# Reading an antibody interface on a putative acetyltransferase

The starting design is an antibody Fv that sits across the helices, strands and loops of a putative acetyltransferase from *Fructilactobacillus fructivorans*. Every structure and outcome here is computed, not measured.

Target: MADDEITIRAANSKDAAPLIKLMKQLSKESKNFTTDVQVDQLTAETEAQAIDAVNATGTNLIMVAVAGTKLIGVLSISQVAPTVGELGVAILSDYQDMGLGTYLIQEAIDWIANFSQLDELTLSVLKTNQGAFRLYKKLGFVVTGQDDHVIEMKMNIKKG

Starting design: VH: EVQLVESGGGLVQPGGSLRLSCAASGFNILYSNMHWVRQAPGKGLEWVASIDAYVGSTSYADSVKGRFTISADTSKNTAYLQMNSLRAEDTAVYYCARRPGFELVSPSPNRQLDYWGQGTLVTVSS VL: DIQMTQSPSSLSASVGDRVTITCRASQSIFSRLAWYQQKPGKAPKLLIYSASSLQSGVPSRFSGSRSGTDFTLTISSLQPEDFATYYCQQGYYLPATFGQGTKVEIK

In silico complex, binder last:
Amino acid sequence: MADDEITIRAANSKDAAPLIKLMKQLSKESKNFTTDVQVDQLTAETEAQAIDAVNATGTNLIMVAVAGTKLIGVLSISQVAPTVGELGVAILSDYQDMGLGTYLIQEAIDWIANFSQLDELTLSVLKTNQGAFRLYKKLGFVVTGQDDHVIEMKMNIKKG
Amino acid sequence: EVQLVESGGGLVQPGGSLRLSCAASGFNILYSNMHWVRQAPGKGLEWVASIDAYVGSTSYADSVKGRFTISADTSKNTAYLQMNSLRAEDTAVYYCARRPGFELVSPSPNRQLDYWGQGTLVTVSS
Amino acid sequence: DIQMTQSPSSLSASVGDRVTITCRASQSIFSRLAWYQQKPGKAPKLLIYSASSLQSGVPSRFSGSRSGTDFTLTISSLQPEDFATYYCQQGYYLPATFGQGTKVEIK
């Protein structure tokens, strides 16, 4: 059947419960989602406040990909230095290979270029996630280091 | 300006308990990883524990697992270290420090500690 | 756990000297290496993050470099306020381990 239209937007406080649900599903699906996060400790109330506070900073960002009423992907930018953000992206496996990662990251780059004081993005990607690594390379990220498990990358962002 | 102020140190007997506080200002601990690092007299730095308040994740050094609990109260912008079953080797200055940013979907952490408090002394002695 | 082997444990130097301190990680930590300065009775202060990036407000005489698992902190021209103990710290793995420190003393 015709699928629901997929939209990409900044998260808001109404996304709190769906985002917790998304993060739980992502933790089940992927060894490539390797944060030390214990999602079971989150509540909708604390997450709602956290989302609003993050987006109000102008230097941190949470974006979501939405299919109908379902969150299917998430991107975060976390400020780690005055002009440097750390990027993370995770998409449900059923929705991978649809170009959603590209759209999420390009929207985030546009946000940085036009609305934030950040001028550099960094990220880490697991070597086992070759799909994400190729995507980052195509988007202009360059390798800054690696070991037998992880590749580190960065991109400088020109202000527009 | 970013400031971290520890409190709650003091003299305690072995087996006792103590709770340290780290009051933050100039930033919201919700967007930072908070860490405790200790330094025994005349010794080097030893990492103790960390918390990411956004996602509620905690981690501990093996030397303190099961005895210490890190927590955060974002409404008070304060991190805590509850120390139970204290031992003489826990005697140290305890610093709180922050790592800027939160880790929602980051597969690779970067744990540089850009601001530190002044430290609070914990002495465990009979 | 990752061992951070720092050398030397102490050194004596004069104002104006070039000082080099090294730190070796027991396995790859990429560039997740920080350098701290600590003066007696004070908290550590971040100097260098990500192996070679200078923290805001830190003088440009401080620099860091990486070659594989070997990391170097350099003070190009030692100043009187630079006599302190220096620590490296890896931040890639938990526990976030520190080197044992290098005390820089006046000659």

Numbering runs sequentially along each chain, without an antibody scheme. Heavy-chain Leu30, Tyr31 and Tyr54 meet the target's helical stretch from Glu47 to Thr57. In CDR-H3, heavy-chain Phe102, Leu104 and Val105 lie against the target's strands. Light-chain Phe30 rests on target Asp147, while light-chain Arg32 forms a salt bridge with target Glu152.

Each step is compared with the baseline, the best design so far.

## Step 1: Light-chain S28W

The predicted call on S28W: far worse. Light-chain Ser28, in CDR-L1, has no stable target contact, and the tryptophan variant cannot be placed reliably, so contacts offer no explanation. The baseline stays.

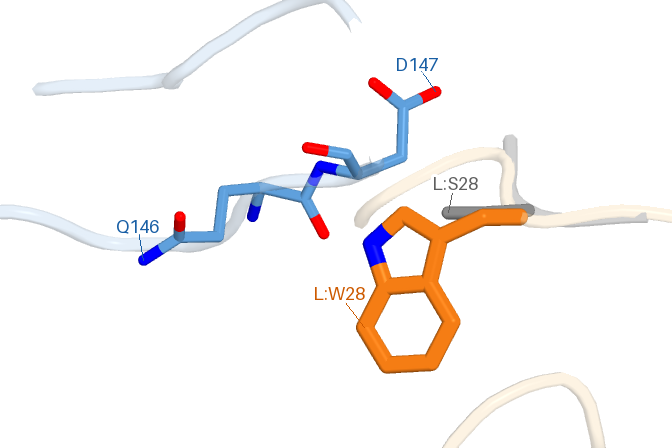
Light-chain S28W laid onto the earlier pose, with the old side chain gray, the new one orange, and target Gln146 and Asp147 blue. These views use one predicted model apiece and draw its polar contacts as dashes; the description keeps to bonds found in a majority of the models.

## Step 2: Light-chain F30Y

Here's the takeaway for F30Y: predicted binding holds steady. With a hydroxyl added, this CDR-L1 ring moves from target Asp147 to Asp148 and His149, and light-chain Ser31 gains a hydrogen bond to Asp147. The trade appears even, and phenylalanine stays.

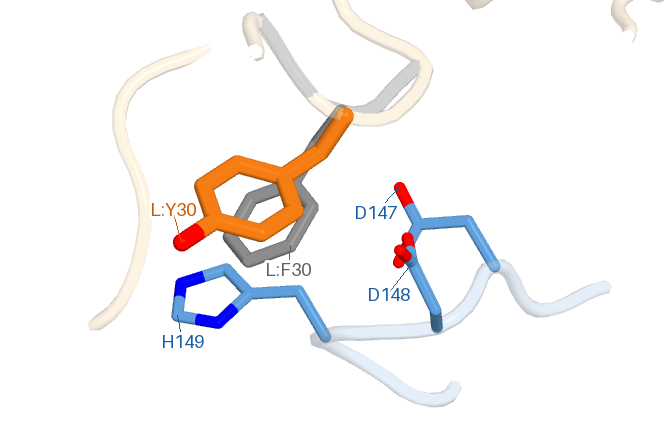
Light-chain F30Y by target Asp147, Asp148 and His149, with the old binder laid onto the new pose.

## Step 3: Heavy-chain G101A and light-chain S28R

Computationally, the binder carrying G101A and S28R binds far less favorably than the baseline. Heavy-chain Gly101 only grazes target Ser78 and Gln79, and light-chain Ser28 has no regular partner. The variant's pose is uncertain, and neither substitution can be singled out. Both are dropped.

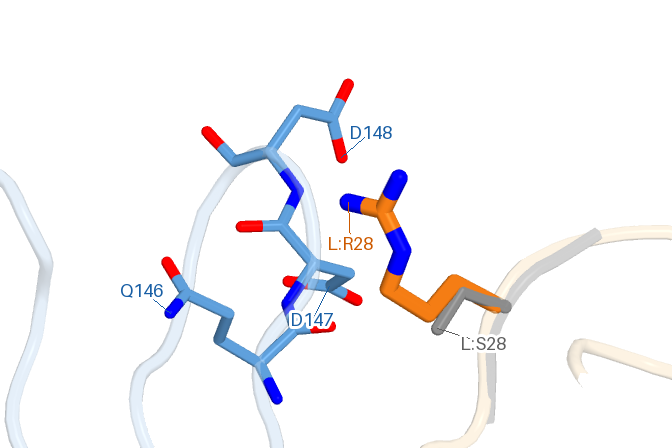
Light-chain S28R laid onto the earlier pose, near target Gln146, Asp147 and Asp148.

## Step 4: Heavy-chain L104N and light-chain F30W

The modelled interface with L104N and F30W is likely far worse than the baseline's. Heavy-chain Leu104 normally nestles against target Met23, Ile62 and Ser76, and light-chain Phe30 against Asp147, but the variant has no dependable pose. A polar amide may suit the leucine's greasy site poorly, though the larger ring could also contribute. Neither is kept.

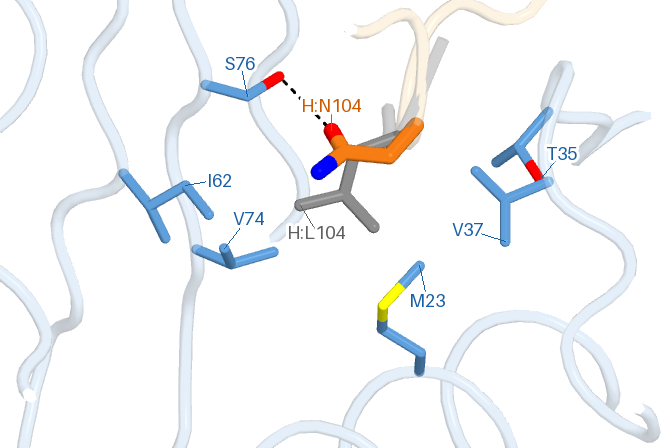
Heavy-chain L104N among target Met23, Ile62, Val74 and Ser76.

## Step 5: Heavy-chain Y31F and light-chain R32Y

Flag on Y31F with R32Y: a large predicted affinity gain. In CDR-H1, Tyr31 hydrogen-bonds to the backbone of target Ala53 and touches Thr57. Phe31 gives up that bond and packs against Ala53, Val54 and Thr57, a largely nonpolar patch that plausibly prefers a bare ring.

Light-chain Tyr32 replaces arginine's links to target Ser124 and Glu152 with a hydrogen bond and packing at Glu152. Some packing by heavy-chain Tyr54, Leu104 and Val105 is lost. This step cannot divide the credit, and both substitutions enter the baseline.

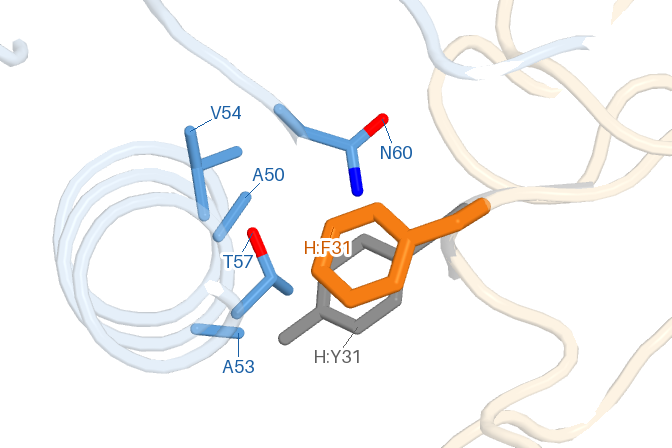
Heavy-chain Y31F beside target Ala53, Val54 and Thr57.

## Step 6: Heavy-chain Y54D

The computed call on Y54D: far worse. In CDR-H2, Tyr54 hydrogen-bonds to target Glu47 and leans on both Glu47 and Ala50. Aspartate yields no trustworthy pose, perhaps because it removes the ring and brings like charges together. Tyrosine stays.

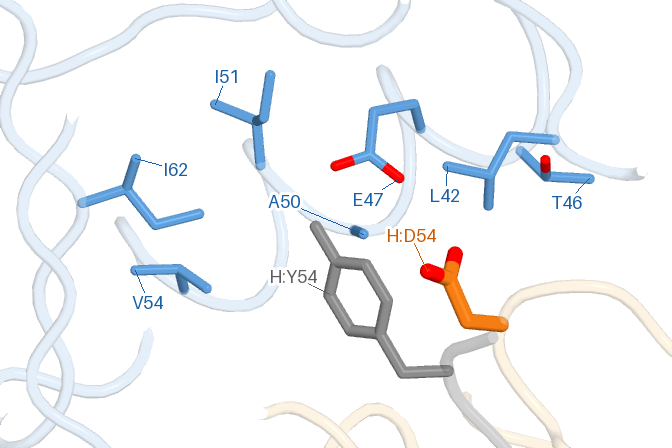
Heavy-chain Y54D near target Glu47, Ala50 and Ile51.

## Step 7: Heavy-chain L30M

The takeaway for L30M is that expected binding hardly changes. Leucine, in CDR-H1, touches target Ala50. Methionine also reaches Ala53, and heavy-chain Val55 picks up target Leu42. Either hydrophobic side chain seems adequate, and the baseline keeps leucine.

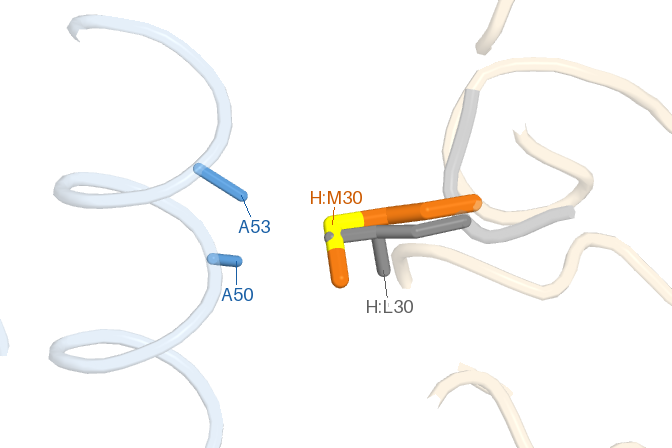
Heavy-chain L30M beside target Ala50 and Ala53.

## Step 8: Heavy-chain L30M and F31Y

In the computation, the binder with L30M and F31Y binds much less favorably than the baseline. The original pair covers target Ala50, Ala53, Val54 and Thr57, whereas the variant finds no clear placement. Since L30M alone is neutral, the restored hydroxyl is the likely problem. Context may matter, because the starting design does dock with heavy-chain Tyr31. The baseline stands.

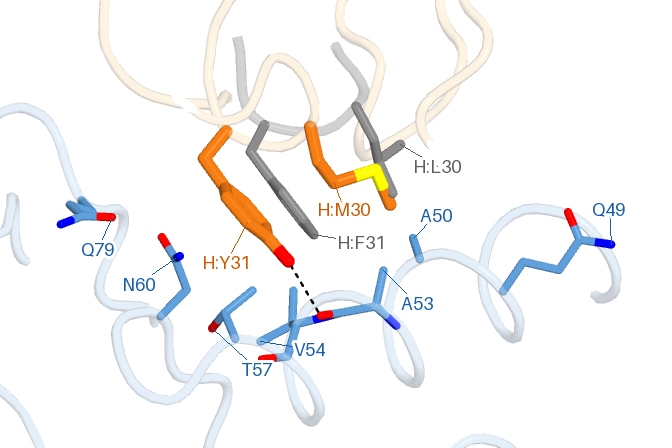
Heavy-chain F31Y and L30M near target Ala50, Ala53, Val54 and Thr57.

## Step 9: Heavy-chain P100W

The predicted interface with P100W is likely better than the baseline's. In CDR-H3, proline touches only target Val80, while tryptophan spreads across Gln79, Val80, Ala81 and Pro82. Light-chain Tyr93 also gains a hydrogen bond to target Asp147. The broad indole probably helps by covering more surface, and it is carried forward.

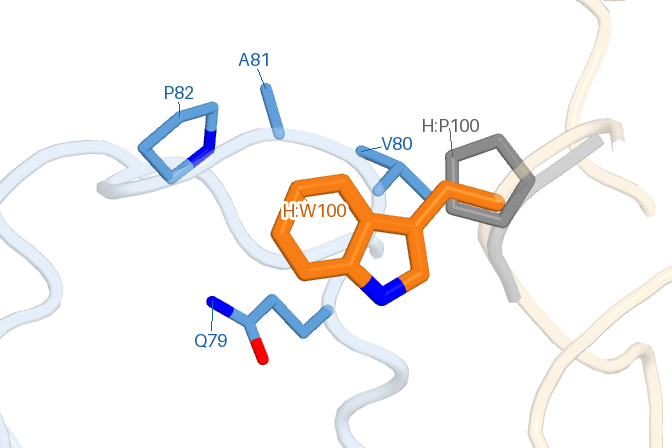
Heavy-chain P100W with target Gln79, Val80, Ala81 and Pro82.

## Step 10: Heavy-chain Y54E and S106T

Y54E with S106T is flagged for a large predicted affinity loss. Heavy-chain Tyr54 engages target Glu47 and Ala50, while Ser106 in CDR-H3 merely brushes target Glu86, Leu87, Gly88 and Ser124. No reliable pose emerges. Repulsion from Glu47 would fit the Y54D result, although threonine's part is unresolved. Neither is kept.

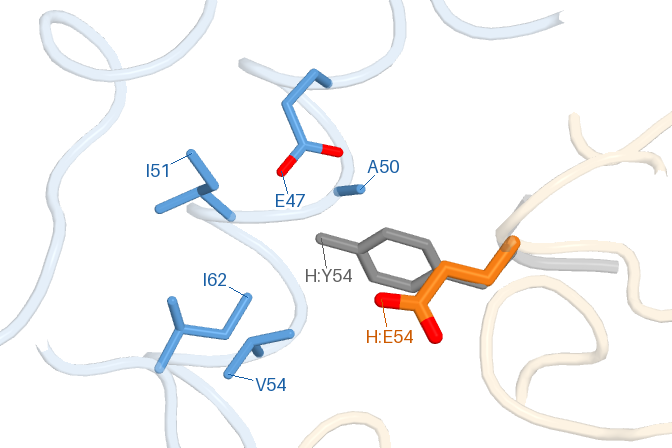
Heavy-chain Y54E laid onto the earlier pose, near target Glu47 and Ala50.

## Step 11: Heavy-chain L30G and light-chain F30Y

The predicted call on L30G with F30Y: far worse. Glycine loses leucine's contact with target Ala50. The light-chain ring shifts from target Gly145, Gln146 and Asp147 to Asp147, Val150 and Glu152. Elsewhere, heavy-chain Phe102 gains target Val54, and heavy-chain Pro107 loses target Thr35.

F30Y is neutral on the starting design, which casts suspicion on glycine without isolating it. Both are dropped.

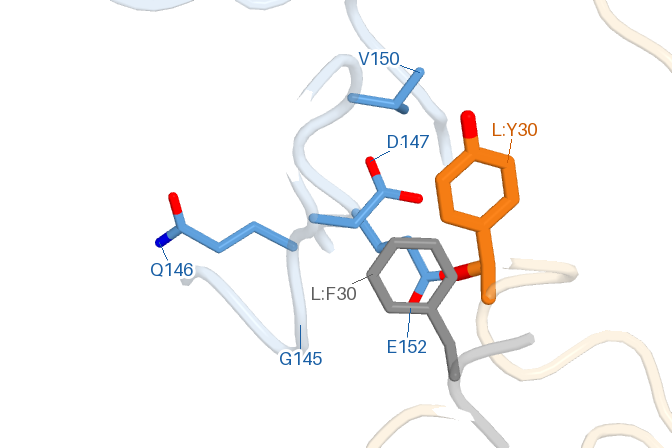
Light-chain F30Y near target Gly145, Asp147, Val150 and Glu152.

## Step 12: Heavy-chain N28L

Here's the takeaway for N28L: modelled binding deteriorates sharply. Neither side chain at this CDR-H1 position holds a lasting target contact, yet the binder shifts. The contacts do not explain why. Asparagine stays.

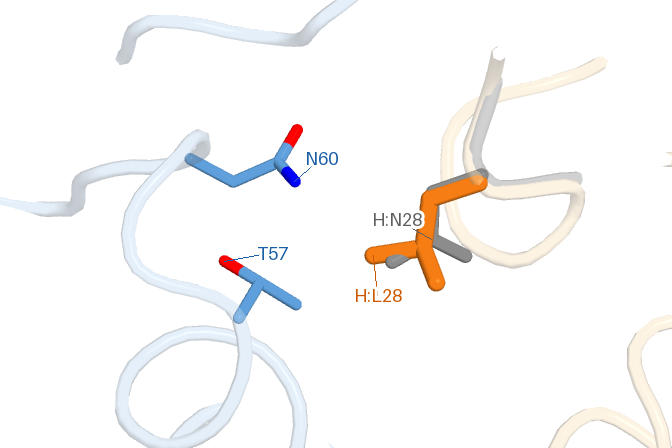
Heavy-chain N28L near target Thr57 and Asn60, with the old binder laid onto the new pose.

## Step 13: Heavy-chain L104A

Computationally, the L104A binder compares very unfavorably with the baseline. Leucine presses against target Ile62, whereas alanine only skims Met23, Phe33 and Ser76. Being nonpolar is apparently not enough without the reach to fill this site. Leucine stays.

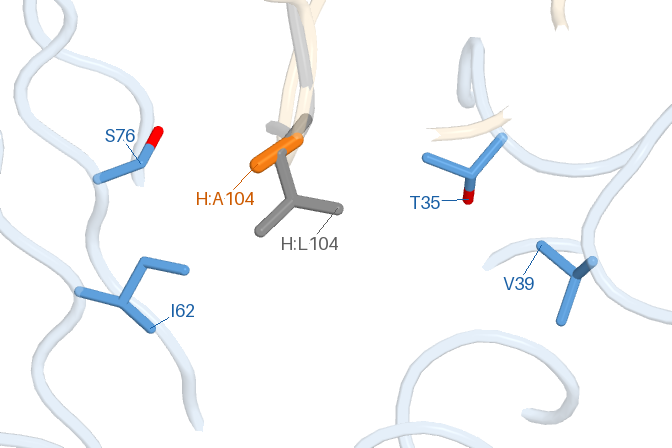
Heavy-chain L104A near target Thr35, Val39, Ile62 and Ser76.

## Step 14: Light-chain Y92L

The computed interface with Y92L likely improves on the baseline's. In CDR-L3, tyrosine lightly touches target Asp147, Val150 and Glu152, and leucine just grazes Asp147.

The new contacts appear in CDR-H3. Heavy-chain Ser108 hydrogen-bonds to target Glu86, and heavy-chain Arg111 forms a salt bridge with Glu86 while resting on Val80. Heavy-chain Pro107 loses target Thr35. The smaller side chain may let the neighboring loop settle differently. Y92L joins the baseline.

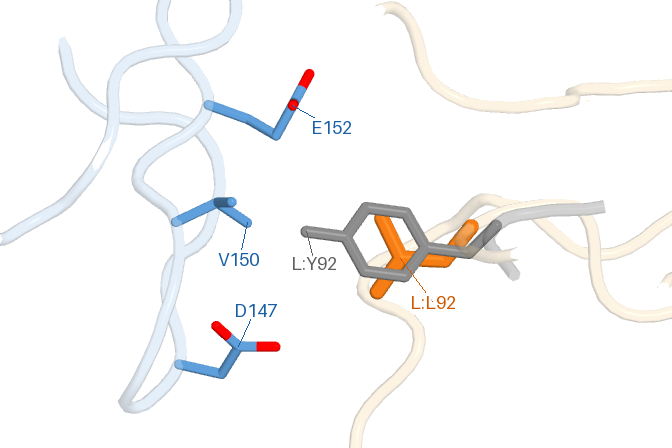
Light-chain Y92L near target Asp147, Val150 and Glu152.

## Step 15: Heavy-chain G56Q and V105T

Flag on G56Q with V105T: a predicted affinity loss. In CDR-H2, glycine's faint contact with target Gln38 and Gln41 becomes glutamine packing against Gln41, and heavy-chain Val55 gains target Val37.

Heavy-chain Val105 sits against target Val74, Ser76, Gly88 and Val89. Threonine keeps the packing at Val74 and Gly88 and hydrogen-bonds to Ser76 and the Gly88 backbone. Those bonds may not repay the cost of burying a hydroxyl, but neither substitution is tested alone. Both are dropped.

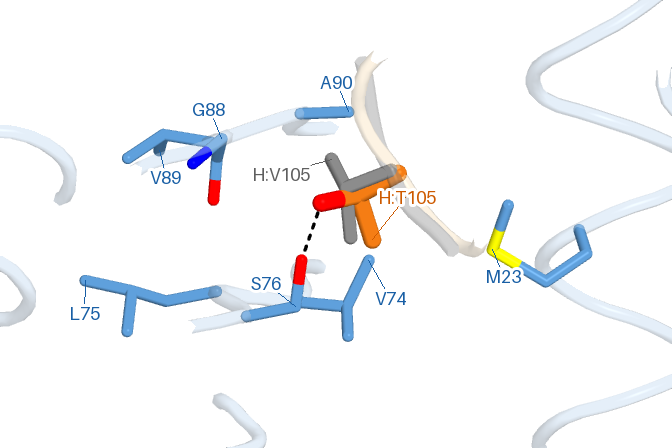
Heavy-chain V105T among target Val74, Ser76, Gly88 and Val89.

## Step 16: Heavy-chain L104D

The modelled call on L104D: far worse. Leucine contacts target Met23 and Ile62, while the aspartate variant has no convincing pose. As with asparagine and alanine, lost hydrophobic bulk is a plausible cause, here compounded by charge. The baseline holds.

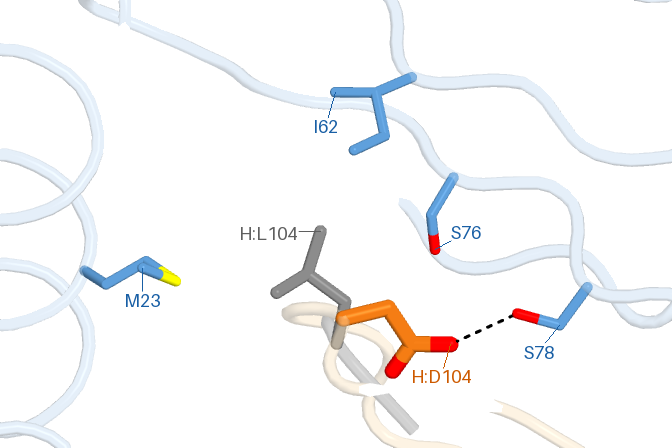
Heavy-chain L104D near target Met23, Ile62, Ser76 and Ser78.

## Step 17: Heavy-chain L30P and light-chain Y32F

The takeaway for L30P with Y32F is that predicted binding falls steeply. Heavy-chain Leu30 touches target Ala50, and light-chain Tyr32 hydrogen-bonds to target Glu152, but the variant's placement is unresolved. Proline could distort CDR-H1, and phenylalanine lacks the bonding hydroxyl. Either might be responsible, and neither is kept.

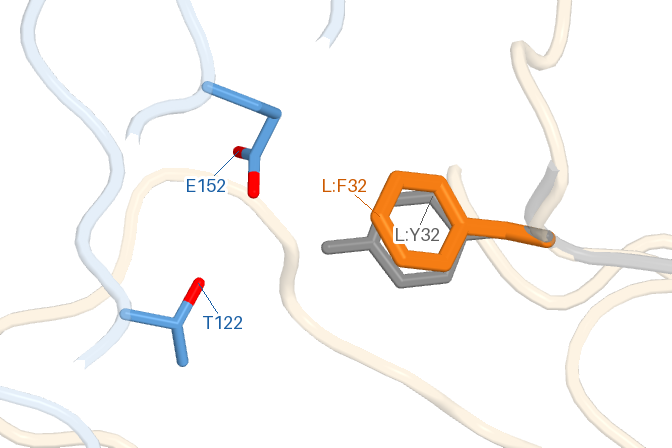
Light-chain Y32F laid onto the earlier pose, near target Thr122 and Glu152.

## The resulting design

The best design carries heavy-chain Y31F and P100W with light-chain R32Y and Y92L. It is predicted to bind far better than the start, with a confidently modelled interface.

Final design: VH: EVQLVESGGGLVQPGGSLRLSCAASGFNILFSNMHWVRQAPGKGLEWVASIDAYVGSTSYADSVKGRFTISADTSKNTAYLQMNSLRAEDTAVYYCARRWGFELVSPSPNRQLDYWGQGTLVTVSS VL: DIQMTQSPSSLSASVGDRVTITCRASQSIFSYLAWYQQKPGKAPKLLIYSASSLQSGVPSRFSGSRSGTDFTLTISSLQPEDFATYYCQQGLYLPATFGQGTKVEIK

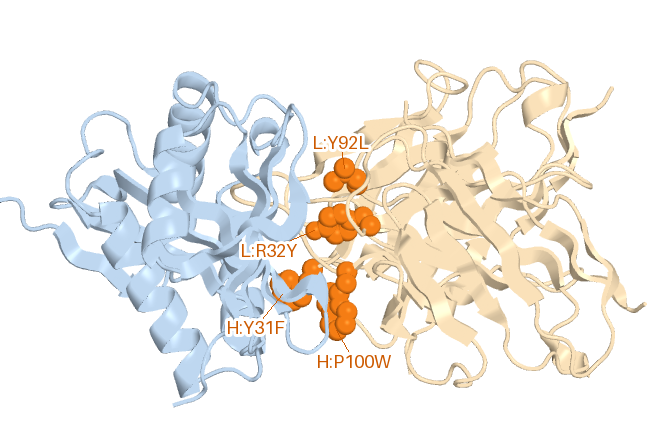
The whole final complex, with the target pale blue, the binder pale orange and side chains that differ from the start as orange spheres.

## What this target wants

Along the target's helix, the predictions favor leucine or methionine at heavy-chain position 30, phenylalanine at 31, and a tyrosine at 54 that can hydrogen-bond to target Glu47.

Across the strands, they favor a broad ring at heavy-chain position 100 and leucine's hydrophobic bulk at 104. Heavy-chain Phe102 and Val105 add packing, though neither is varied alone, while heavy-chain Ser108 and Arg111 partner target Glu86.

On the light chain, the favored arrangement has an aromatic ring at 30, Tyr32 bonded to target Glu152, Tyr93 bonded to target Asp147, and leucine in place of tyrosine at 92.

The predictions argue against acids at heavy-chain 54 and small or polar residues at heavy-chain 104. Glycine and proline at heavy-chain 30 are also suspect, though both appear only in pairs. Position 28 of either chain deserves caution too: it makes no steady contact, yet every variant that changes it is predicted to bind far worse.